Designing a nanobody against elongation factor 1-beta

Our target is elongation factor 1-beta from Halobacteria, possibly just one domain of it, a protein that helps recharge the translation machinery by exchanging GDP for GTP on its partner factor. The site runs across a helix, neighbouring strands and adjoining loops, and it mixes hydrophobic side chains with many acidic ones.

The target sequence is: MAITDTDTEQTTTTVTAVLAVRIPDSAGDDLATDAECRLGRIEGVRAVTIDGLRDLEPRFTATLVTVAVTIESGAAVEDLREGLSDAVCVDTVDRLVANG

The starting nanobody is: QVQLQESGGGLVQAGGSLRLSCAASGNTSSIYATGWYRQAPGKERELVASILSDGTTKYADSVKGRFTISRDNAKNTVYLQMNSLKPEDTAVYYCAAFAIVYLPGGYRPFTLSIYWGQGTQVTVSS

Predicted starting complex, target first:
């Protein structure tokens, strides 16, 4: 029987990105709060912090809100990128960079 | 925190013109963008035109060349000039203001809210 150690390590990765988030015009809350909530439901996302607003574009039935974000993720960067790109609420994923 | 009042709707013959007004009150300095939307019976509400605080404008393809959005900052009012009206322009027209409040030193650096007017009916008869 062999015992290996290192059960005290955390595997959370911090990434930053610029995301265009589609918010339906029928949303009743603060659009930044709505965007944070929608992003938080995405596979691989443990926490989302919105760092700033980069653009706001009213569209046909929704508003496109482009935000700079910091994401805490338990997933590999490659898997996080796929999850963000596949999310219905995310129109574009830019500058996705792991910071540590 | 922002109140909007639409006016200028009514009944008009095809080919005619109307000017809609959206007067803003309250924290009007927080307004980043104003949009005109419309909703016809049985259809989704759709953006018609928008104007950003920097003056950038955008129009739905169906109204380009016929509608003009403009802003009078002294009156805190956004206008939609509608020319060459068609029966398919018949709808309730709503204005909406997108307000940004920056929060220095906070968990979230800003809030972004939409405020809607009550709507004004535009009916274009053939």

Residues are numbered sequentially along each chain, without an antibody numbering scheme. Every structure here is a model, and whether a change moves binding up or down is a computed prediction that no measurement has confirmed.

At the outset, the binder's CDR3 lies over the target's Leu31, Leu53 and Leu56, while its framework meets the stretch from Pro58 to Thr61. Each trial alters the current lead, initially this starting design, and is compared with it.

Trial 1. I100N is predicted to diminish binding sharply. The binder's Ile100, in CDR3, rests against the target's Leu53. With asparagine there, the model finds no reliable placement for the binder, so we have no new contacts to inspect. A polar amide is probably a poor partner for that leucine, and we keep isoleucine.

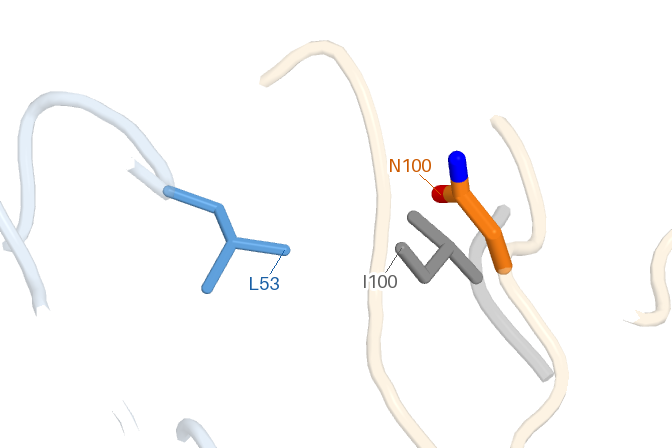
I100N beside the target's Leu53, with the variant laid onto the earlier design's pose; in the close-ups, the old side chain is gray, the new one orange and the target's residues blue. Throughout, dashed lines are the polar contacts of just the one model drawn; the description keeps to bonds found in a majority of the models.

Trial 2. L112K underperforms badly in silico. Leu112, also in CDR3, nestles among the target's Leu31, Leu56 and Val65, and its backbone hydrogen-bonds to Asp30 and Leu31. The lysine variant yields no trustworthy complex. Acidic as the site is, this particular spot is greasy, and burying a charge in it is likely to be costly. Leucine stays.

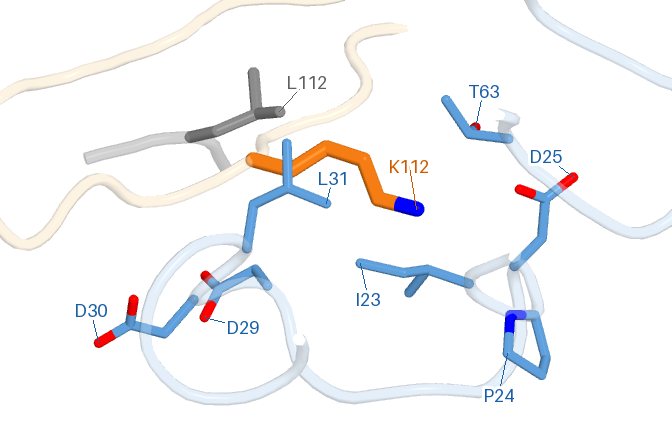
L112K, shown with target residues including Asp29, Asp30 and Leu31.

Trial 3. Y32D is expected to leave binding about where it is. The binder's Tyr32, in CDR1, leans on the target's Leu56, whereas aspartate meets Leu53 in a complex with a different pose. The ring seems dispensable, although the altered pose makes this hard to read as a simple side-chain swap. The current lead stands.

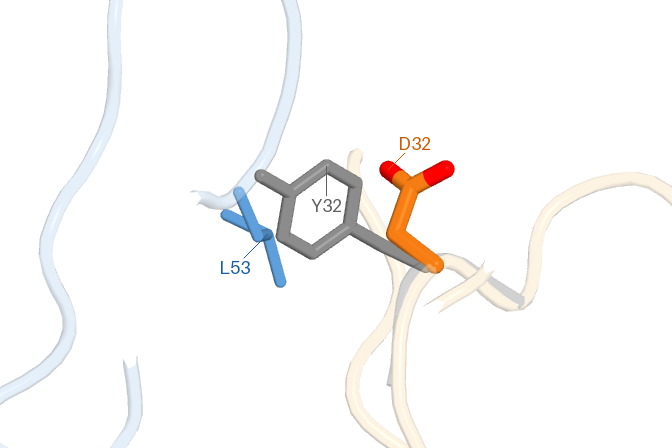
Y32D near the target's Leu53, with the old binder laid onto the new pose.

Trial 4. P109R is expected to hurt a great deal. The CDR3 proline lies against the target's Asp51, while arginine forms a salt bridge with Glu36. That sounds attractive, but the binder's Arg108 loses its hold on Thr33, and framework Glu46 parts from the target's Phe60. Proline may be holding the loop in a useful shape, and Arg108 already pairs with Glu36. The change is dropped.

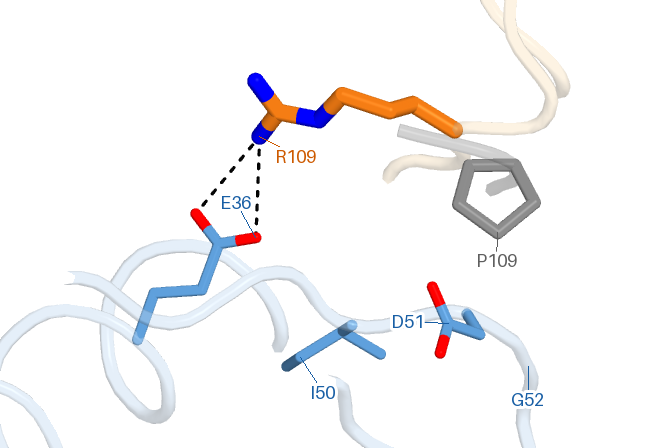
P109R with the target's Glu36, Ile50, Asp51 and Gly52.

Trial 5. L52K is predicted to boost binding. In CDR2, Leu52 only grazes the target's Leu56 and Pro58, but lysine reaches Asp55 and forms a salt bridge. The binder also gains hydrogen bonds from Tyr32 to Asp55 and from Arg108 to the backbone of Ala32. The likely benefit is that an underused side chain now complements a nearby acid, with little packing sacrificed. This becomes the current lead.

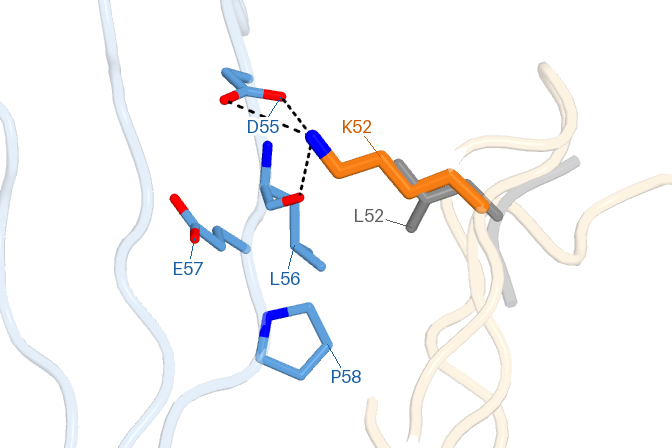
L52K beside the target's Asp55, Leu56, Glu57 and Pro58.

Trial 6. K52N/L112I/I114A underperforms the current lead in silico. Asn52 gives up the salt bridge to the target's Asp55 and only brushes Leu56. In CDR3, Ala114 scarcely reaches Leu31, which isoleucine had covered. Ile112 keeps the backbone hydrogen bonds and trades Val65 for Ala32 and Leu53. The lost charge pair and the shortened side chain are plausible culprits, but we cannot divide the blame among simultaneous changes. None is kept.

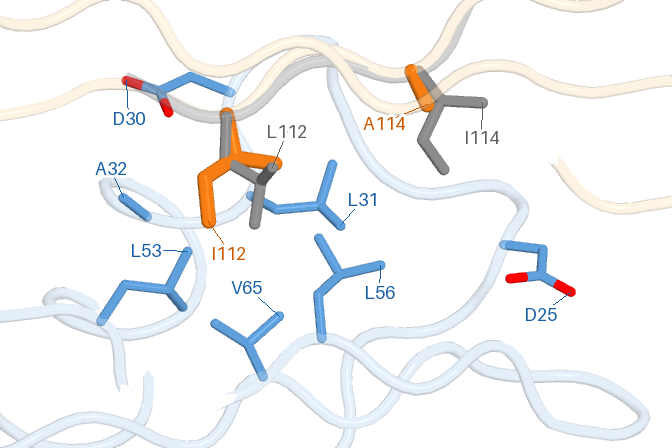
The L112I and I114A changes, with target residues including Leu31, Leu53, Leu56 and Val65.

Trial 7. With L112E, binding is predicted to diminish greatly. Glutamate hydrogen-bonds to the backbone of the target's Leu31 and Ala32, but it abandons Leu56 and Val65 and brings its negative charge close to Asp30. The binder's Arg108 also loses contacts with Ala32 and Thr33. Since both signs of charge have now fared poorly here, the position appears to need hydrophobic packing. The current lead is unchanged.

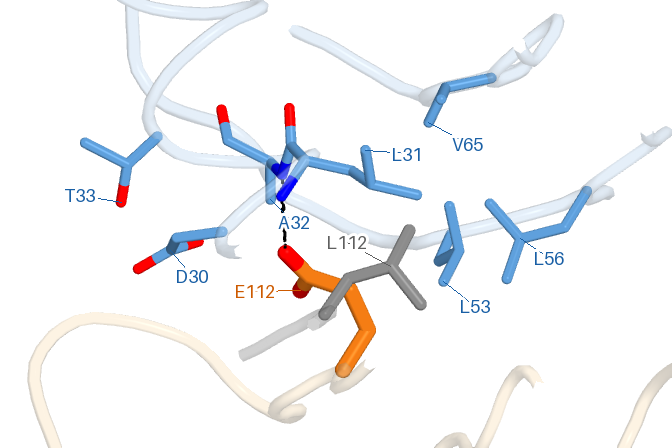
L112E among target residues including Asp30, Leu31, Ala32 and Leu56.

Trial 8. L112I, this time alone, is expected to help. Isoleucine preserves the backbone hydrogen bonds and the contacts with the target's Leu31, Leu56 and Val65, and it adds Leu53, though the binder's Pro109 slips away from Ile50. Branching nearer the backbone seems to fit this hydrophobic cluster better. It also suggests that the setback in trial 6 comes from the other changes. Ile112 joins Lys52 in the current lead.

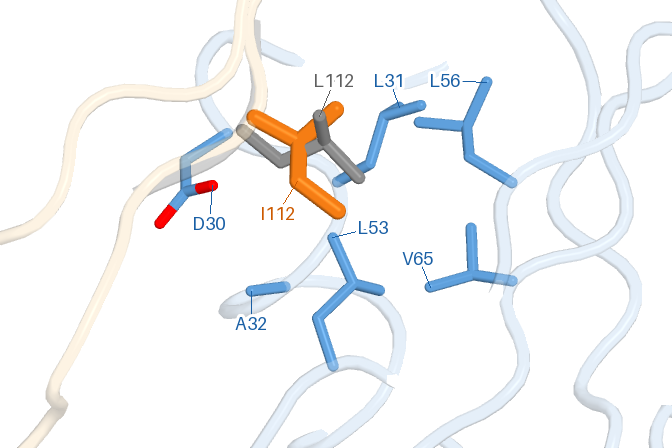
L112I with target residues including Leu31, Leu53, Leu56 and Val65.

Trial 9. Y102R/F110V/I112L falls far short, underperforming heavily in silico. All these changes lie in CDR3. Beforehand, Tyr102 just skims the target's Leu53, Phe110 spreads over Ala32, Ile50, Gly52 and Leu53, and Ile112 fills the cluster we just saw. Afterwards, no dependable pose emerges. Valine may be too small to replace the ring, but the new arginine and the return to leucine could contribute as well. We discard the set.

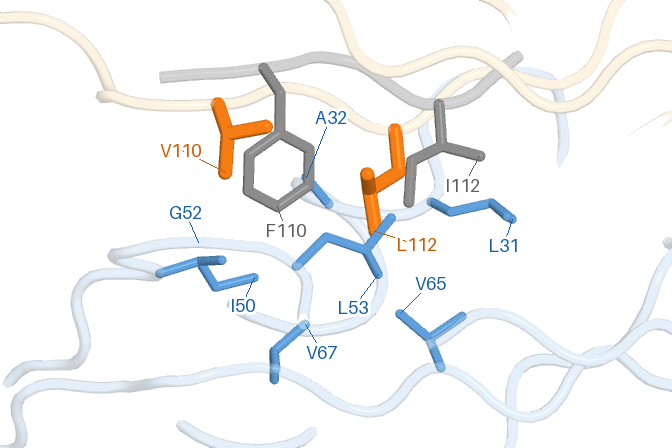
The I112L and F110V changes, with target residues including Leu31, Ile50, Gly52 and Leu53.

Trial 10. Y32I/S113K/I114L outperforms the current lead in silico. Ser113 hardly meets the target's Asp29, whereas Lys113 forms a salt bridge with it and lies along Asp30 too. Leu114 keeps the contact with Leu31 and adds Asp29, including a hydrogen bond between backbones. Ile32 still touches Leu56 but lacks tyrosine's hydrogen bond to Asp55. Nearby, the binder's Thr111 gains a hydrogen bond to Asp30 as Ile112 loses its own. Closer engagement of the acidic loop plausibly outweighs the losses, though this trial credits no single change. We carry the whole set forward.

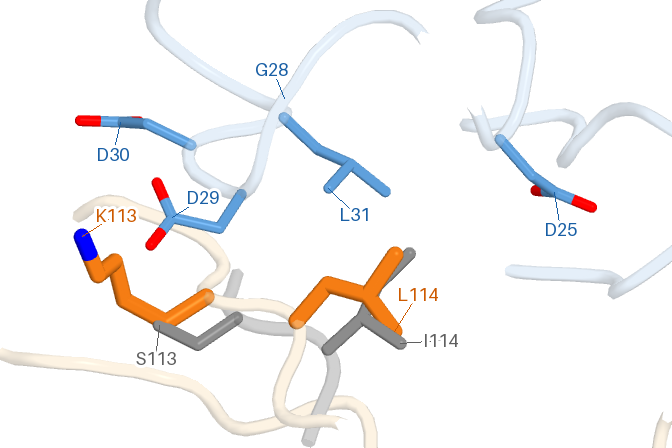
The I114L and S113K changes beside the target's Asp25, Gly28, Asp29, Asp30 and Leu31.

Trial 11. The reversal K113S is expected to hurt. Serine makes no lasting contact with the target, so the salt bridge to Asp29 disappears. The binder's Leu114 also lets go of Asp29, and Thr111 loses its hydrogen bond to Asp30, although Ile112 regains one. This isolates a contribution from Lys113, which seems both to pair with the acidic loop and to hold its neighbours against it. We retain lysine.

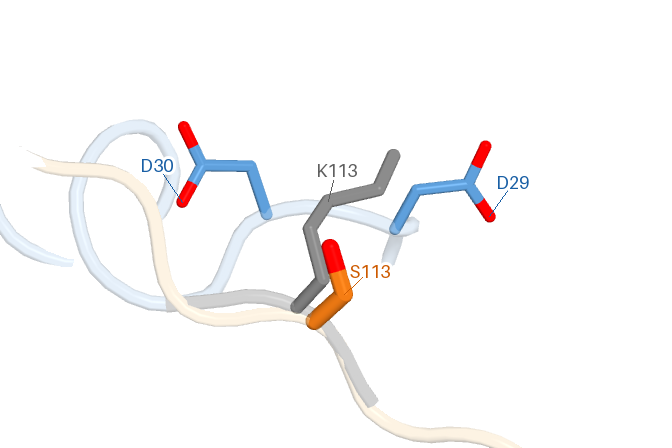
K113S next to the target's Asp29 and Asp30.

Trial 12. K52L/K113S/L114I, which restores the starting residues at those positions, is predicted to diminish binding severely. The salt bridges to the target's Asp55 and Asp29 vanish, and the binder adopts another pose. Leu52 now meets Leu53 and Leu56, Ser113 lightly touches Ala35 and Glu36, and Ile114 moves to Ile23 and Ala35. The lysines may together help fix the binder's orientation, though the change at 114 is mixed into this result. The current lead holds.

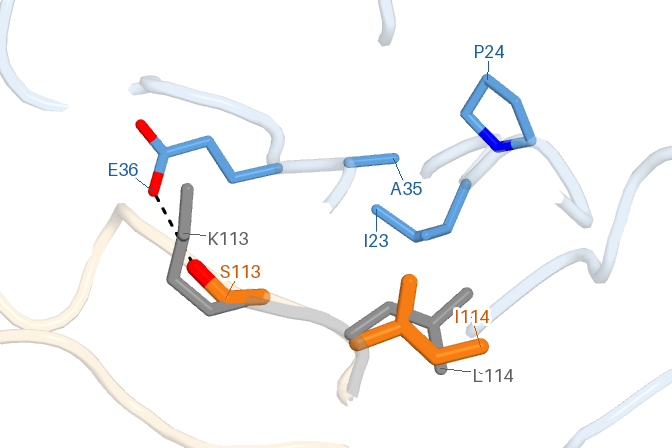
The L114I and K113S changes near the target's Ile23, Pro24, Ala35 and Glu36, with the old binder laid onto the new pose.

Trial 13. I100L performs about the same in silico. Leucine makes only glancing contact with the target's Leu53, where isoleucine sits more firmly. Set beside the asparagine result, this suggests that hydrophobic character matters more here than exact shape. With nothing gained, Ile100 remains.

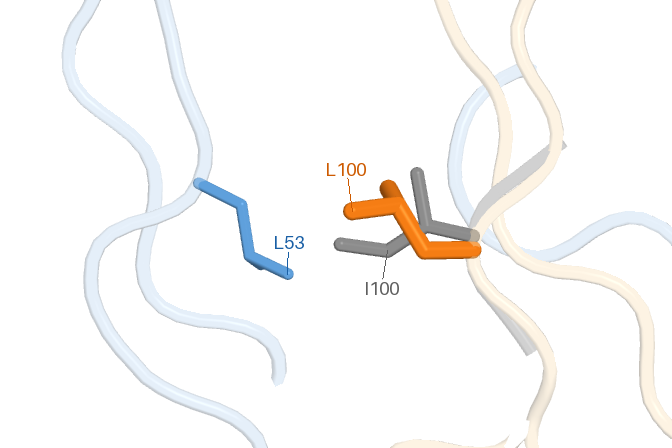
I100L beside the target's Leu53.

Trial 14. For I112M, the expectation is that it hurts considerably. Methionine keeps the backbone hydrogen bond to the target's Leu31 and still touches Leu31 and Leu53, but it exchanges Leu56 for Ala32 and Val65. The binder's Arg108, Lys113 and Leu114 lose contacts with Ile50, Asp30 and Asp29, respectively. Being hydrophobic is apparently not enough: a long, flexible chain may seat the loop less well than branched leucine or isoleucine. We stay with isoleucine.

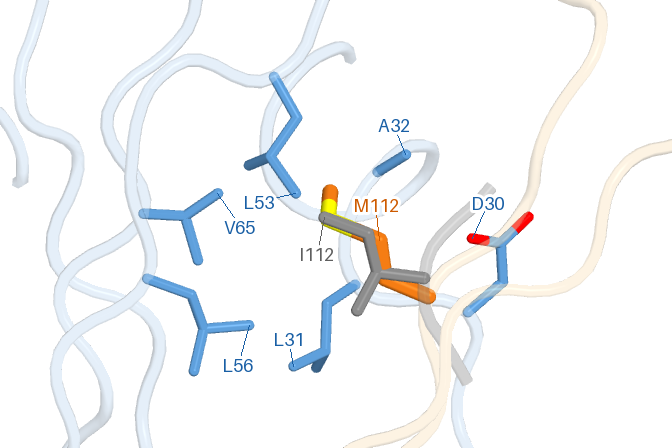
I112M among target residues including Leu31, Ala32, Leu53, Leu56 and Val65.

Trial 15. T111I/K113V/L114M is predicted to diminish binding. Ile111 still touches the target's Asp30 but has no hydroxyl to offer it. Val113 makes no stable contact, and Met114 leaves Asp29 and Leu31 for Asp25. The binder's Arg108 picks up a salt bridge with Asp30, evidently without making up the difference. Greasy side chains seem poorly matched to this acidic loop at 111 and 113, although the individual effects are not separated. These changes are set aside.

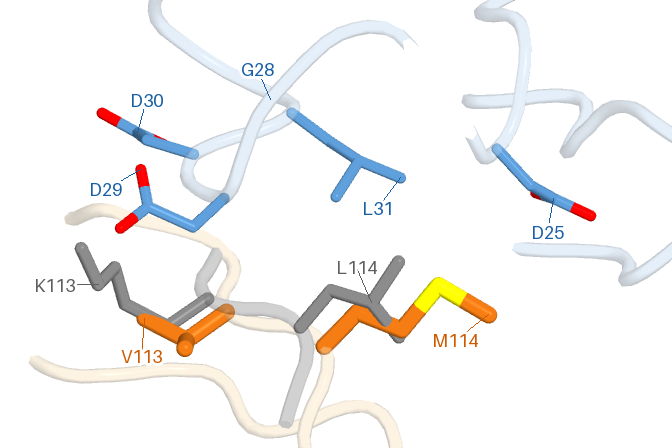
The L114M and K113V changes with the target's Asp25, Gly28, Asp29, Asp30 and Leu31.

Trial 16. T111Y underperforms in silico. Tyrosine lies against the target's Asp30 without reproducing threonine's hydrogen bond, and the binder's Lys113 loses both its salt bridge with Asp29 and its contact with Asp30. As with isoleucine, a bulkier residue replaces a well-placed small hydroxyl, and here the ring may also displace the neighbouring lysine. Thr111 is kept.

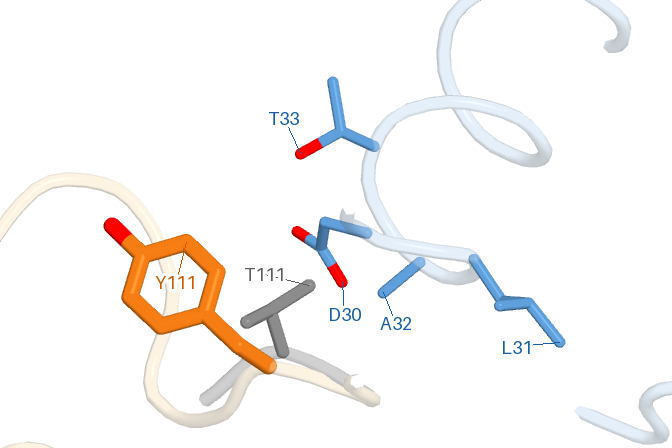
T111Y beside the target's Asp30, Leu31, Ala32 and Thr33.

The best design overall is therefore the one from trial 10, carrying Y32I/L52K/L112I/S113K/I114L. It is predicted to bind far better than the starting nanobody, and its interface is modelled with confidence.

Its sequence is: QVQLQESGGGLVQAGGSLRLSCAASGNTSSIIATGWYRQAPGKERELVASIKSDGTTKYADSVKGRFTISRDNAKNTVYLQMNSLKPEDTAVYYCAAFAIVYLPGGYRPFTIKLYWGQGTQVTVSS

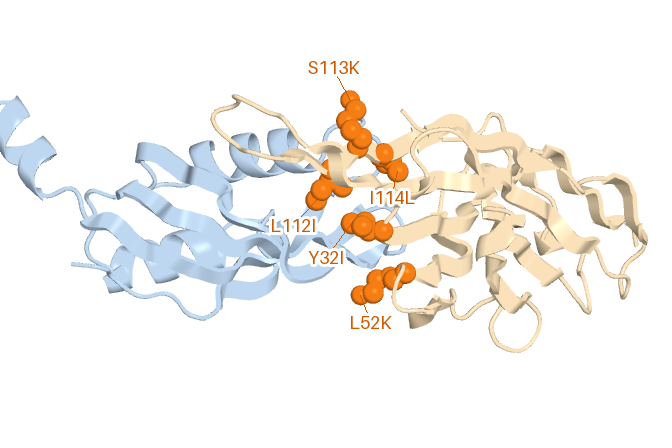
The whole final complex, with the target pale blue, the binder pale orange and the side chains that differ from the start as orange spheres.

So what does this target want? The predictions favor a snug hydrophobic centre over its Leu31, Leu53 and Leu56. On the binder, that means a branched aliphatic residue at 112, preferably isoleucine, and isoleucine or leucine at 100. Phe98, Phe110 and Leu114 complete that surface in the model, though none is tested alone.

Around the centre, the predictions favor partners for the target's acids: Lys52 for Asp55, Lys113 for Asp29 and the small, polar Thr111 for Asp30. The binder's Lys58 pairs with Glu57, Tyr107 and Arg108 meet Glu36, and framework Leu47 covers Pro58 to Phe60, all inherited and never varied. Position 32 looks more forgiving.

The predictions disfavor a charge or methionine at 112, asparagine at 100, bulk at 111 and arginine in place of Pro109. Positive charge is expected to help where it reaches an acid from a position that was doing little, and to hurt where it disturbs the hydrophobic centre or the loop that presents it.